Researcher: The target is ArsD, the arsenical resistance operon transcriptional repressor from Bacillota: MKKMYIYEGAMCCSTGVCGPSPDEELMRVSTLVDKLKKSGASIERYNLTNNTKEFVENKTVNSLLDEKGEDVLPVVIVDDEVVMTAKYPSNEEFYEMLFLDGDAIEETNNDGGSCCSGSGCCC

The starting antibody Fv, with its heavy chain (HC) and light chain (LC) each numbered sequentially, is: VH: EVQLQESGPGLVQPSQSLSITCTVSGFSLSDFAMHWVRQSPGKGLEWLGVINKLGYKAYNAAFISRLSISKDNSKSQVFFKMNSLQTNDTAIYFCVRERTKKSKDEYWGQGTLVTVSA VL: DVLMTQTPLSLPVSLGDQASISCRSSQTLLFSNGNNYLEWYLQKPGQSPKLLIYKASNRASGVPDRFSGSGSGTDFTLKISRVEAADLGVYYCFQRYGPTYTFGGGTKLEIK

Predicted complex (target, then binder):
């Protein structure tokens, strides 16, 4: 199974979906990542505010930050390869990067991907 | 009409590299994943690798150190390169179009025989 | 990568017999969505392989109902209830769990 790591900019919480004007792209990404993880995908999200250790420990990400600054974020890594910088993948790009069957995953996810209903909600 | 045609060298000497081109028609490589499979008397069918519609790749672990798959969407071509051939790499090599929810038919090329002999 | 072990390697039968072919994977093919990503292919002499069964138990279009697939997780079976001459050839199981894929070693179905 492919393992994806997303290194992200500073955030108010683990998803960045917070405050009076939530970023629509971060809402999309958080919803999709939750859906994919419930379907068994291996995705980890690290941000500069809450995951400083993970940034320091990844030499590739550290080097990109030193050279290009925070504008290089997000940095998307799949199985130790940088596959995207400076933007979030589209929904299709997530499926293709992970070699996932989008039709099979979508057919079974009836529990909803809402982060803000019930316990365990982000932000 | 969907067509896949492999073009390869036929005969290769041990330790040389193999290059095969799969030329496709009747569909766009931007819409389908393309696989490479070989068939030999000793091992039957072996899956070698895939390049998906966005160009991401996965390889059989036994081949990852010597196999490279690439494509050119504008030329409708998929490229297969394998280094350090040995005699047990003698096989028929196929390109294969993966089926999708919308296009449920899988298409195989006719295959190209590659013989590795000194 | 996932190893696929297929038994038997050769299966001699008489026409009209039932045939049964086993496939075992080194790790589960059952995904969290409830699907088993195992396929069965038939390759007739001089032809490319053709899909018979997908997701362990679903017949592909045009495949007769005398073909049935069963099993889950790591153990899978293809059954042919009444073998016809058109069914002769080599059968392969194939794992599609991903991101890498694997064929079984094949089972030759032949007249005894």

Modeller: Every structure and outcome here is a computed prediction, with no lab measurement behind it.

Researcher: Is the HC N52L variant predicted to bind the target more strongly?

Modeller: No, it is predicted to bind far more weakly. HC N52, in CDR-H2, hydrogen bonds to both the backbone and side chain of target E96 and rests against target F99. Leucine is similar in size but cannot make those bonds, which may be why the variant has no reliable modelled pose. The starting design remains the current lead.

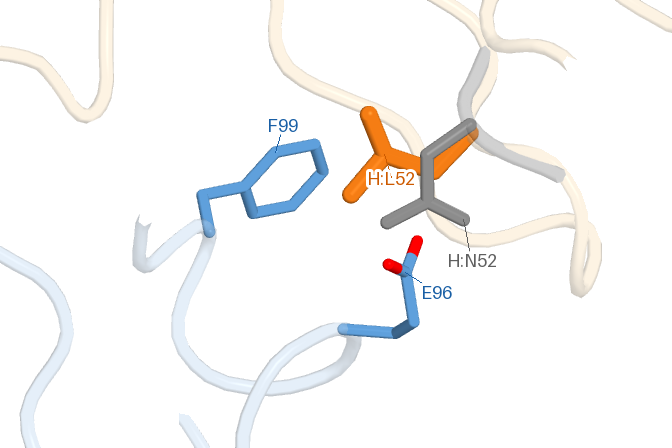
HC N52L overlaid on the earlier pose, with the old side chain gray, the new one orange, and target E96 and F99 blue. In every panel, a dashed line is a polar contact in that particular model; a bond that most other predictions lack is treated as absent in the text.

Researcher: True or false: LC Y97E would cost the binder some of its binding.

Modeller: False; predicted binding is retained. LC Y97, in CDR-L3, only grazes target M1, and glutamate makes no lasting contact. The ring seems to contribute little, but with no gain, the edit is not kept.

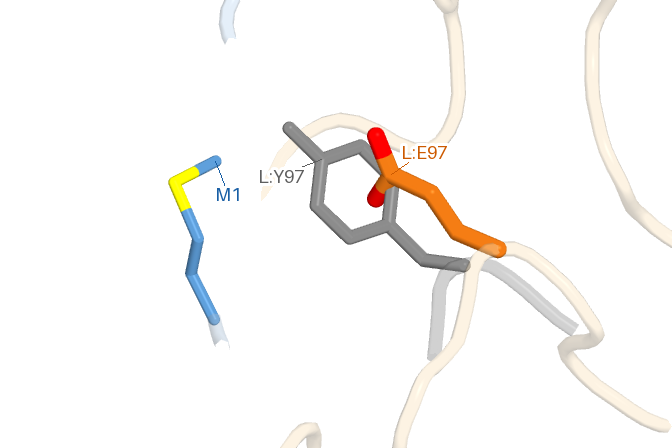
LC Y97E, shown with target M1.

Researcher: Where does LC S32N land relative to the current lead?

Modeller: On par in the predictions, so it is set aside. LC S32, in CDR-L1, sits against target S39 and hydrogen bonds to its backbone. The longer asparagine preserves this and also bonds to the backbone of target K38. An added hydrogen bond may bring little when it merely replaces one with water.

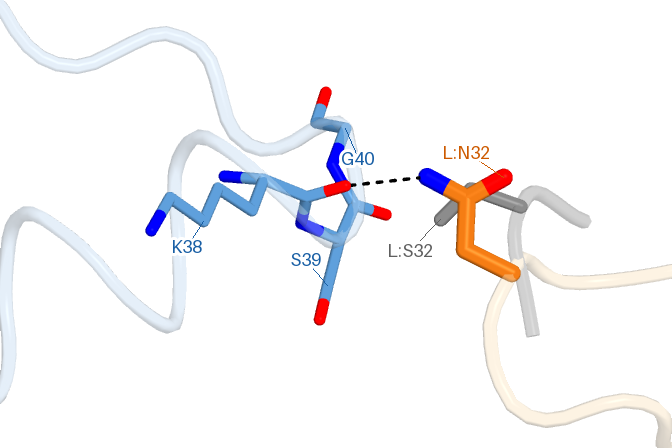
LC S32N, shown with target K38, S39 and G40.

Researcher: Does HC N52A show enhanced predicted affinity over the current lead?

Modeller: No, predicted affinity is greatly diminished, and the edit is dropped. Alanine removes the amide that bonds to target E96, and the binder can no longer be placed with confidence. Since a small side chain also fails, missing bonds look a likelier cause than crowding.

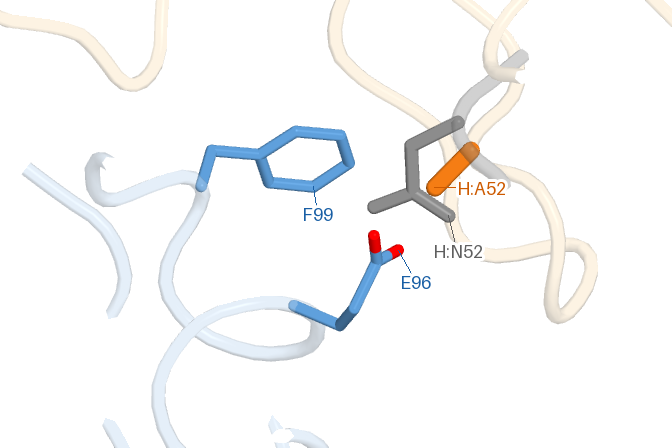
HC N52A, shown with target E96 and F99.

Researcher: Is HC N52W expected to bind more strongly?

Modeller: No, it is expected to bind far more weakly, so the current lead stands. Tryptophan could in principle offer target F99 a broad aromatic face, but no dependable pose emerges. It probably cannot reproduce asparagine's compact bonding to target E96.

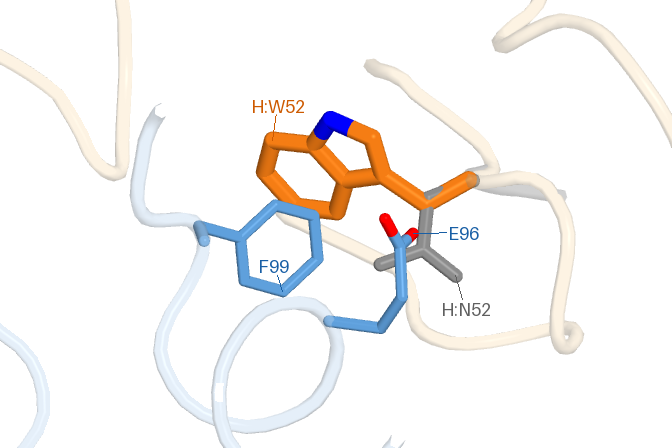
HC N52W overlaid on the earlier pose, with target E96 and F99.

Researcher: True or false: LC Y97H would weaken binding.

Modeller: False; modelled binding is about the same. Histidine gives up the faint touch on target M1 and finds no stable partner. Elsewhere, LC K55 gains a salt bridge with target D103, but there is no net benefit and the edit is not carried forward.

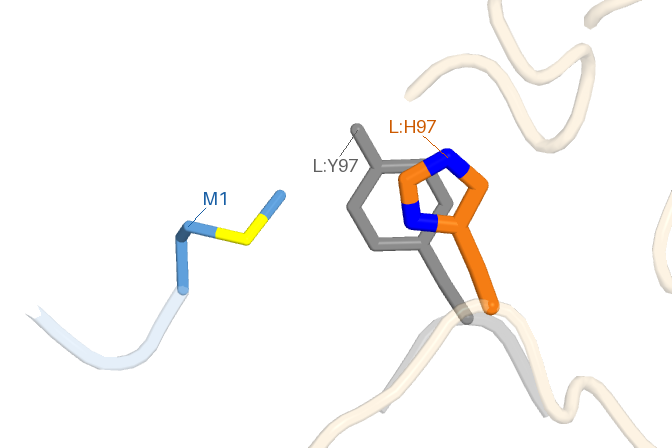
LC Y97H, shown with target M1.

Researcher: Where does HC Y56R fall against the current lead?

Modeller: Below it in predicted binding, so tyrosine stays. HC Y56, in CDR-H2, lies across target V83, E96, M97 and F99. Arginine keeps target V83 and F99 and forms a salt bridge with target E81, but loses the others. HC N52 also loses its packing and side-chain hydrogen bond with target E96.

A new salt bridge from HC K53 to target E96 and a contact between LC F31 and target L100 do not compensate. The flat ring probably suits this largely nonpolar patch and helps keep target E96 aligned with HC N52.

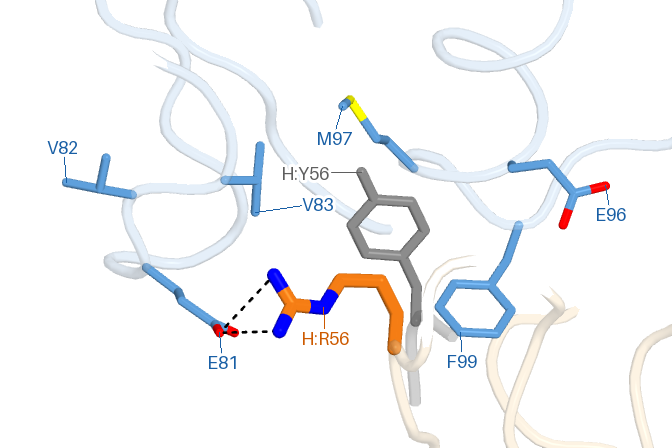
HC Y56R, shown with target E81, V82, V83, E96, M97 and F99.

Researcher: Does HC N52D have higher computed affinity than the current lead?

Modeller: No, computed affinity is far lower, and the edit is discarded. No trustworthy pose is found. Aspartate has nearly asparagine's shape, but replaces a hydrogen-bond donor with a negative charge beside the acidic target E96. Lost bonding would fit every substitution here, with repulsion a possible extra cost for this one.

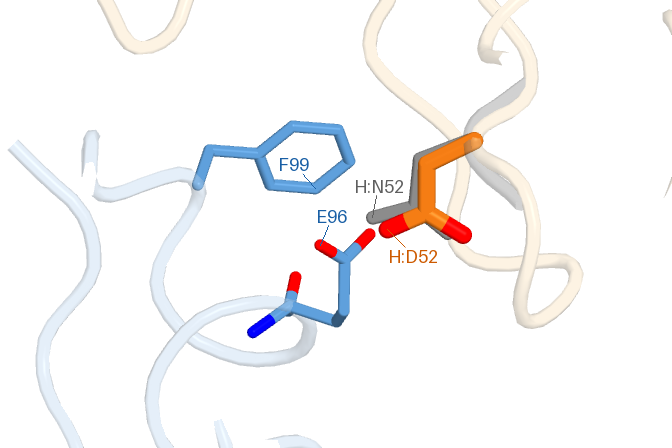
HC N52D overlaid on the earlier pose, with target E96 and F99.

Researcher: Is LC Y97A predicted to bind more strongly?

Modeller: Yes, it is predicted to bind more strongly, and it becomes the current lead. Alanine loses the marginal contact with target M1 and makes no steady replacement. LC F31 and LC S32 also lose their contacts with target S39, including the serine's hydrogen bond. These changes do not explain the gain. Since glutamate and histidine were neutral here, a small side chain may give the loops room to settle.

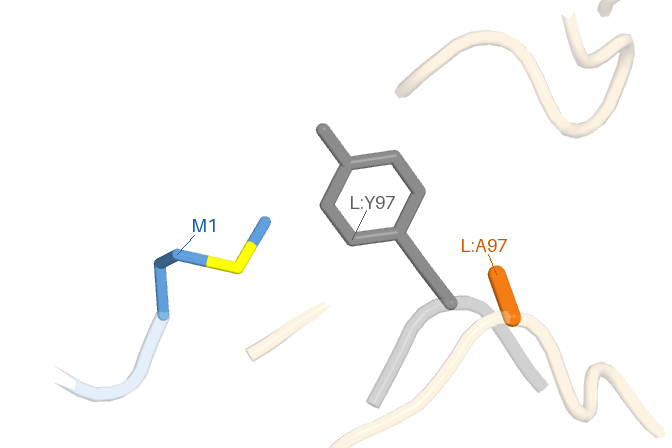
LC Y97A, shown with target M1.

Researcher: True or false: adding LC F31R would cost some binding.

Modeller: False; it gains predicted binding and joins LC Y97A in the current lead. Going into this round, LC F31 in CDR-L1 leans on target A104, whereas arginine holds no persistent contact. A positive charge might suit the nearby acidic stretch around target D101 and D103, but no direct contact confirms that.

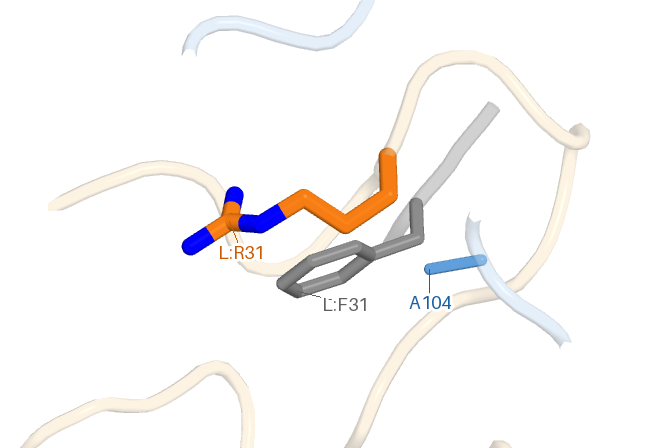
LC F31R, shown with target A104.

Researcher: Where does HC A58V land relative to the current lead?

Modeller: Below it in the predictions, so alanine is retained. Both side chains touch target F99 from CDR-H2, but with valine the pose shifts. HC K57 loses its backbone hydrogen bond to target K2, LC N33 leaves target A104, and LC P99 leaves target F99. The branched valine is probably too bulky for this spot and displaces its neighbours.

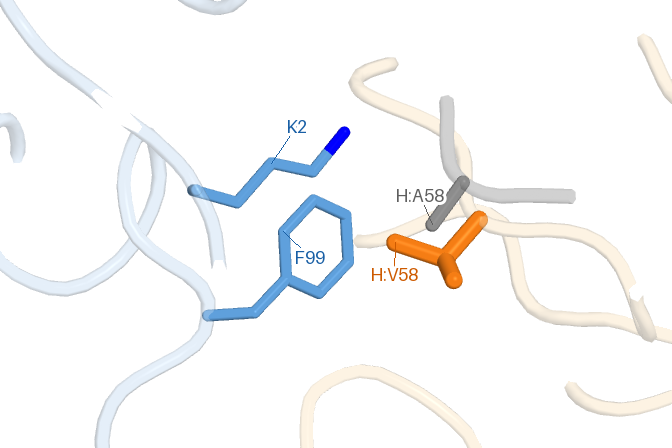
HC A58V, shown with target K2 and F99.

Researcher: Does LC Y37L show enhanced modelled affinity?

Modeller: No, modelled affinity is diminished, and the edit is left out. In the current lead, LC Y37 in CDR-L1 lies against target D101 and hydrogen bonds to it. Leucine is shorter, lacks the hydroxyl and scarcely reaches that aspartate.

The binder shifts, and although HC K101 gains a backbone hydrogen bond to target D103, LC N33 parts from target A104 and LC P99 from target K2 and F99. Tyrosine appears to anchor this side of the interface.

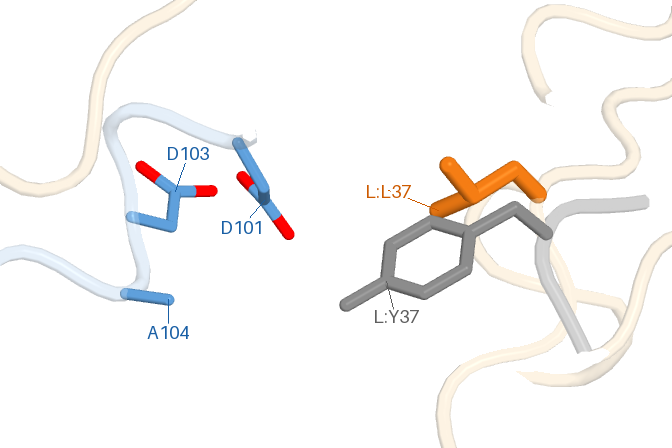
LC Y37L, shown with target D101, D103 and A104.

Researcher: With LC Y97A and LC F31R now present, is HC N52D predicted to strengthen binding?

Modeller: No, predicted binding is again far weaker, and asparagine stays. It still bonds to target E96 and touches target F99 in the current lead, while aspartate leaves the pose uncertain. The LC edits do not seem to relieve the need for that amide.

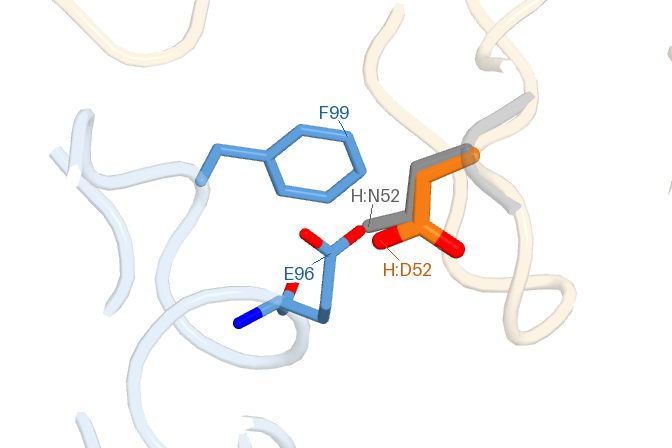
HC N52D overlaid on the current lead's pose, with target E96 and F99.

Researcher: True or false: LC T100P would cost the binder some of its binding.

Modeller: False; computed binding improves, and the edit is kept. Neither threonine nor proline at this CDR-L3 position stays in contact with the target. The pose shifts, however, and neighbouring LC P99 trades its packing against target M1 for a hydrogen bond between their backbones. Proline restricts backbone rotation, so it may hold the loop in a shape suited to that bond.

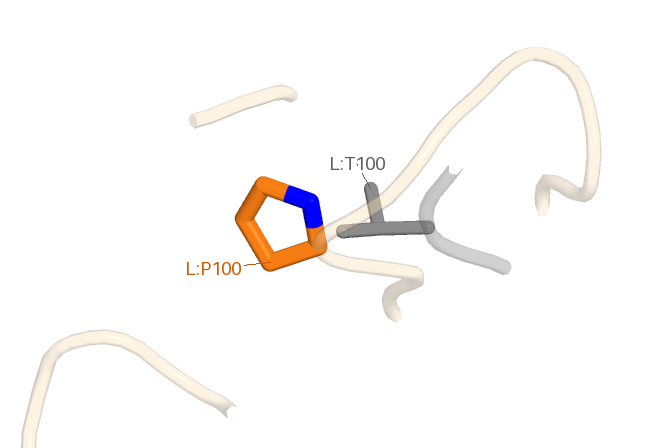
LC T100P, with no target residue near enough to be drawn.

Researcher: Which design is best overall?

Modeller: The one carrying LC Y97A, LC F31R and LC T100P. It is predicted to bind far better than the start, with a confidently modelled interface: VH: EVQLQESGPGLVQPSQSLSITCTVSGFSLSDFAMHWVRQSPGKGLEWLGVINKLGYKAYNAAFISRLSISKDNSKSQVFFKMNSLQTNDTAIYFCVRERTKKSKDEYWGQGTLVTVSA VL: DVLMTQTPLSLPVSLGDQASISCRSSQTLLRSNGNNYLEWYLQKPGQSPKLLIYKASNRASGVPDRFSGSGSGTDFTLKISRVEAADLGVYYCFQRAGPPYTFGGGTKLEIK

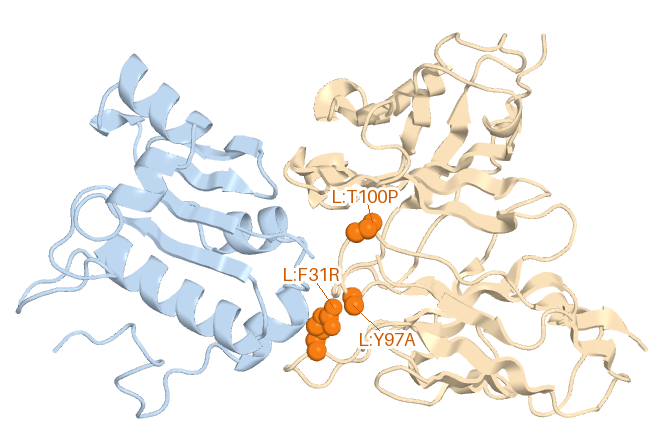
The whole final complex, with the target pale blue, the binder pale orange, and side chains that differ from the start as orange spheres.

Researcher: What does this target want from a binder?

Modeller: The predictions favor an intact CDR-H2 around target E96 and F99: asparagine at HC 52 for hydrogen bonding, tyrosine at HC 56 to cover the nonpolar patch, and a small alanine at HC 58. HC V50 and HC L54 add packing, and HC K53 pairs with target E92, though none of these three was varied.

On the LC, they favor tyrosine at 37, bonding to target D101, which also forms a salt bridge with LC K55 in the final model. They also favor arginine at LC 31, alanine at LC 97 and proline at LC 100, all apparently acting indirectly, without steady target contact.

They argue against replacing HC N52, even with aspartate, adding bulk at HC 58, or trading the interface tyrosines for arginine at HC 56 or leucine at LC 37.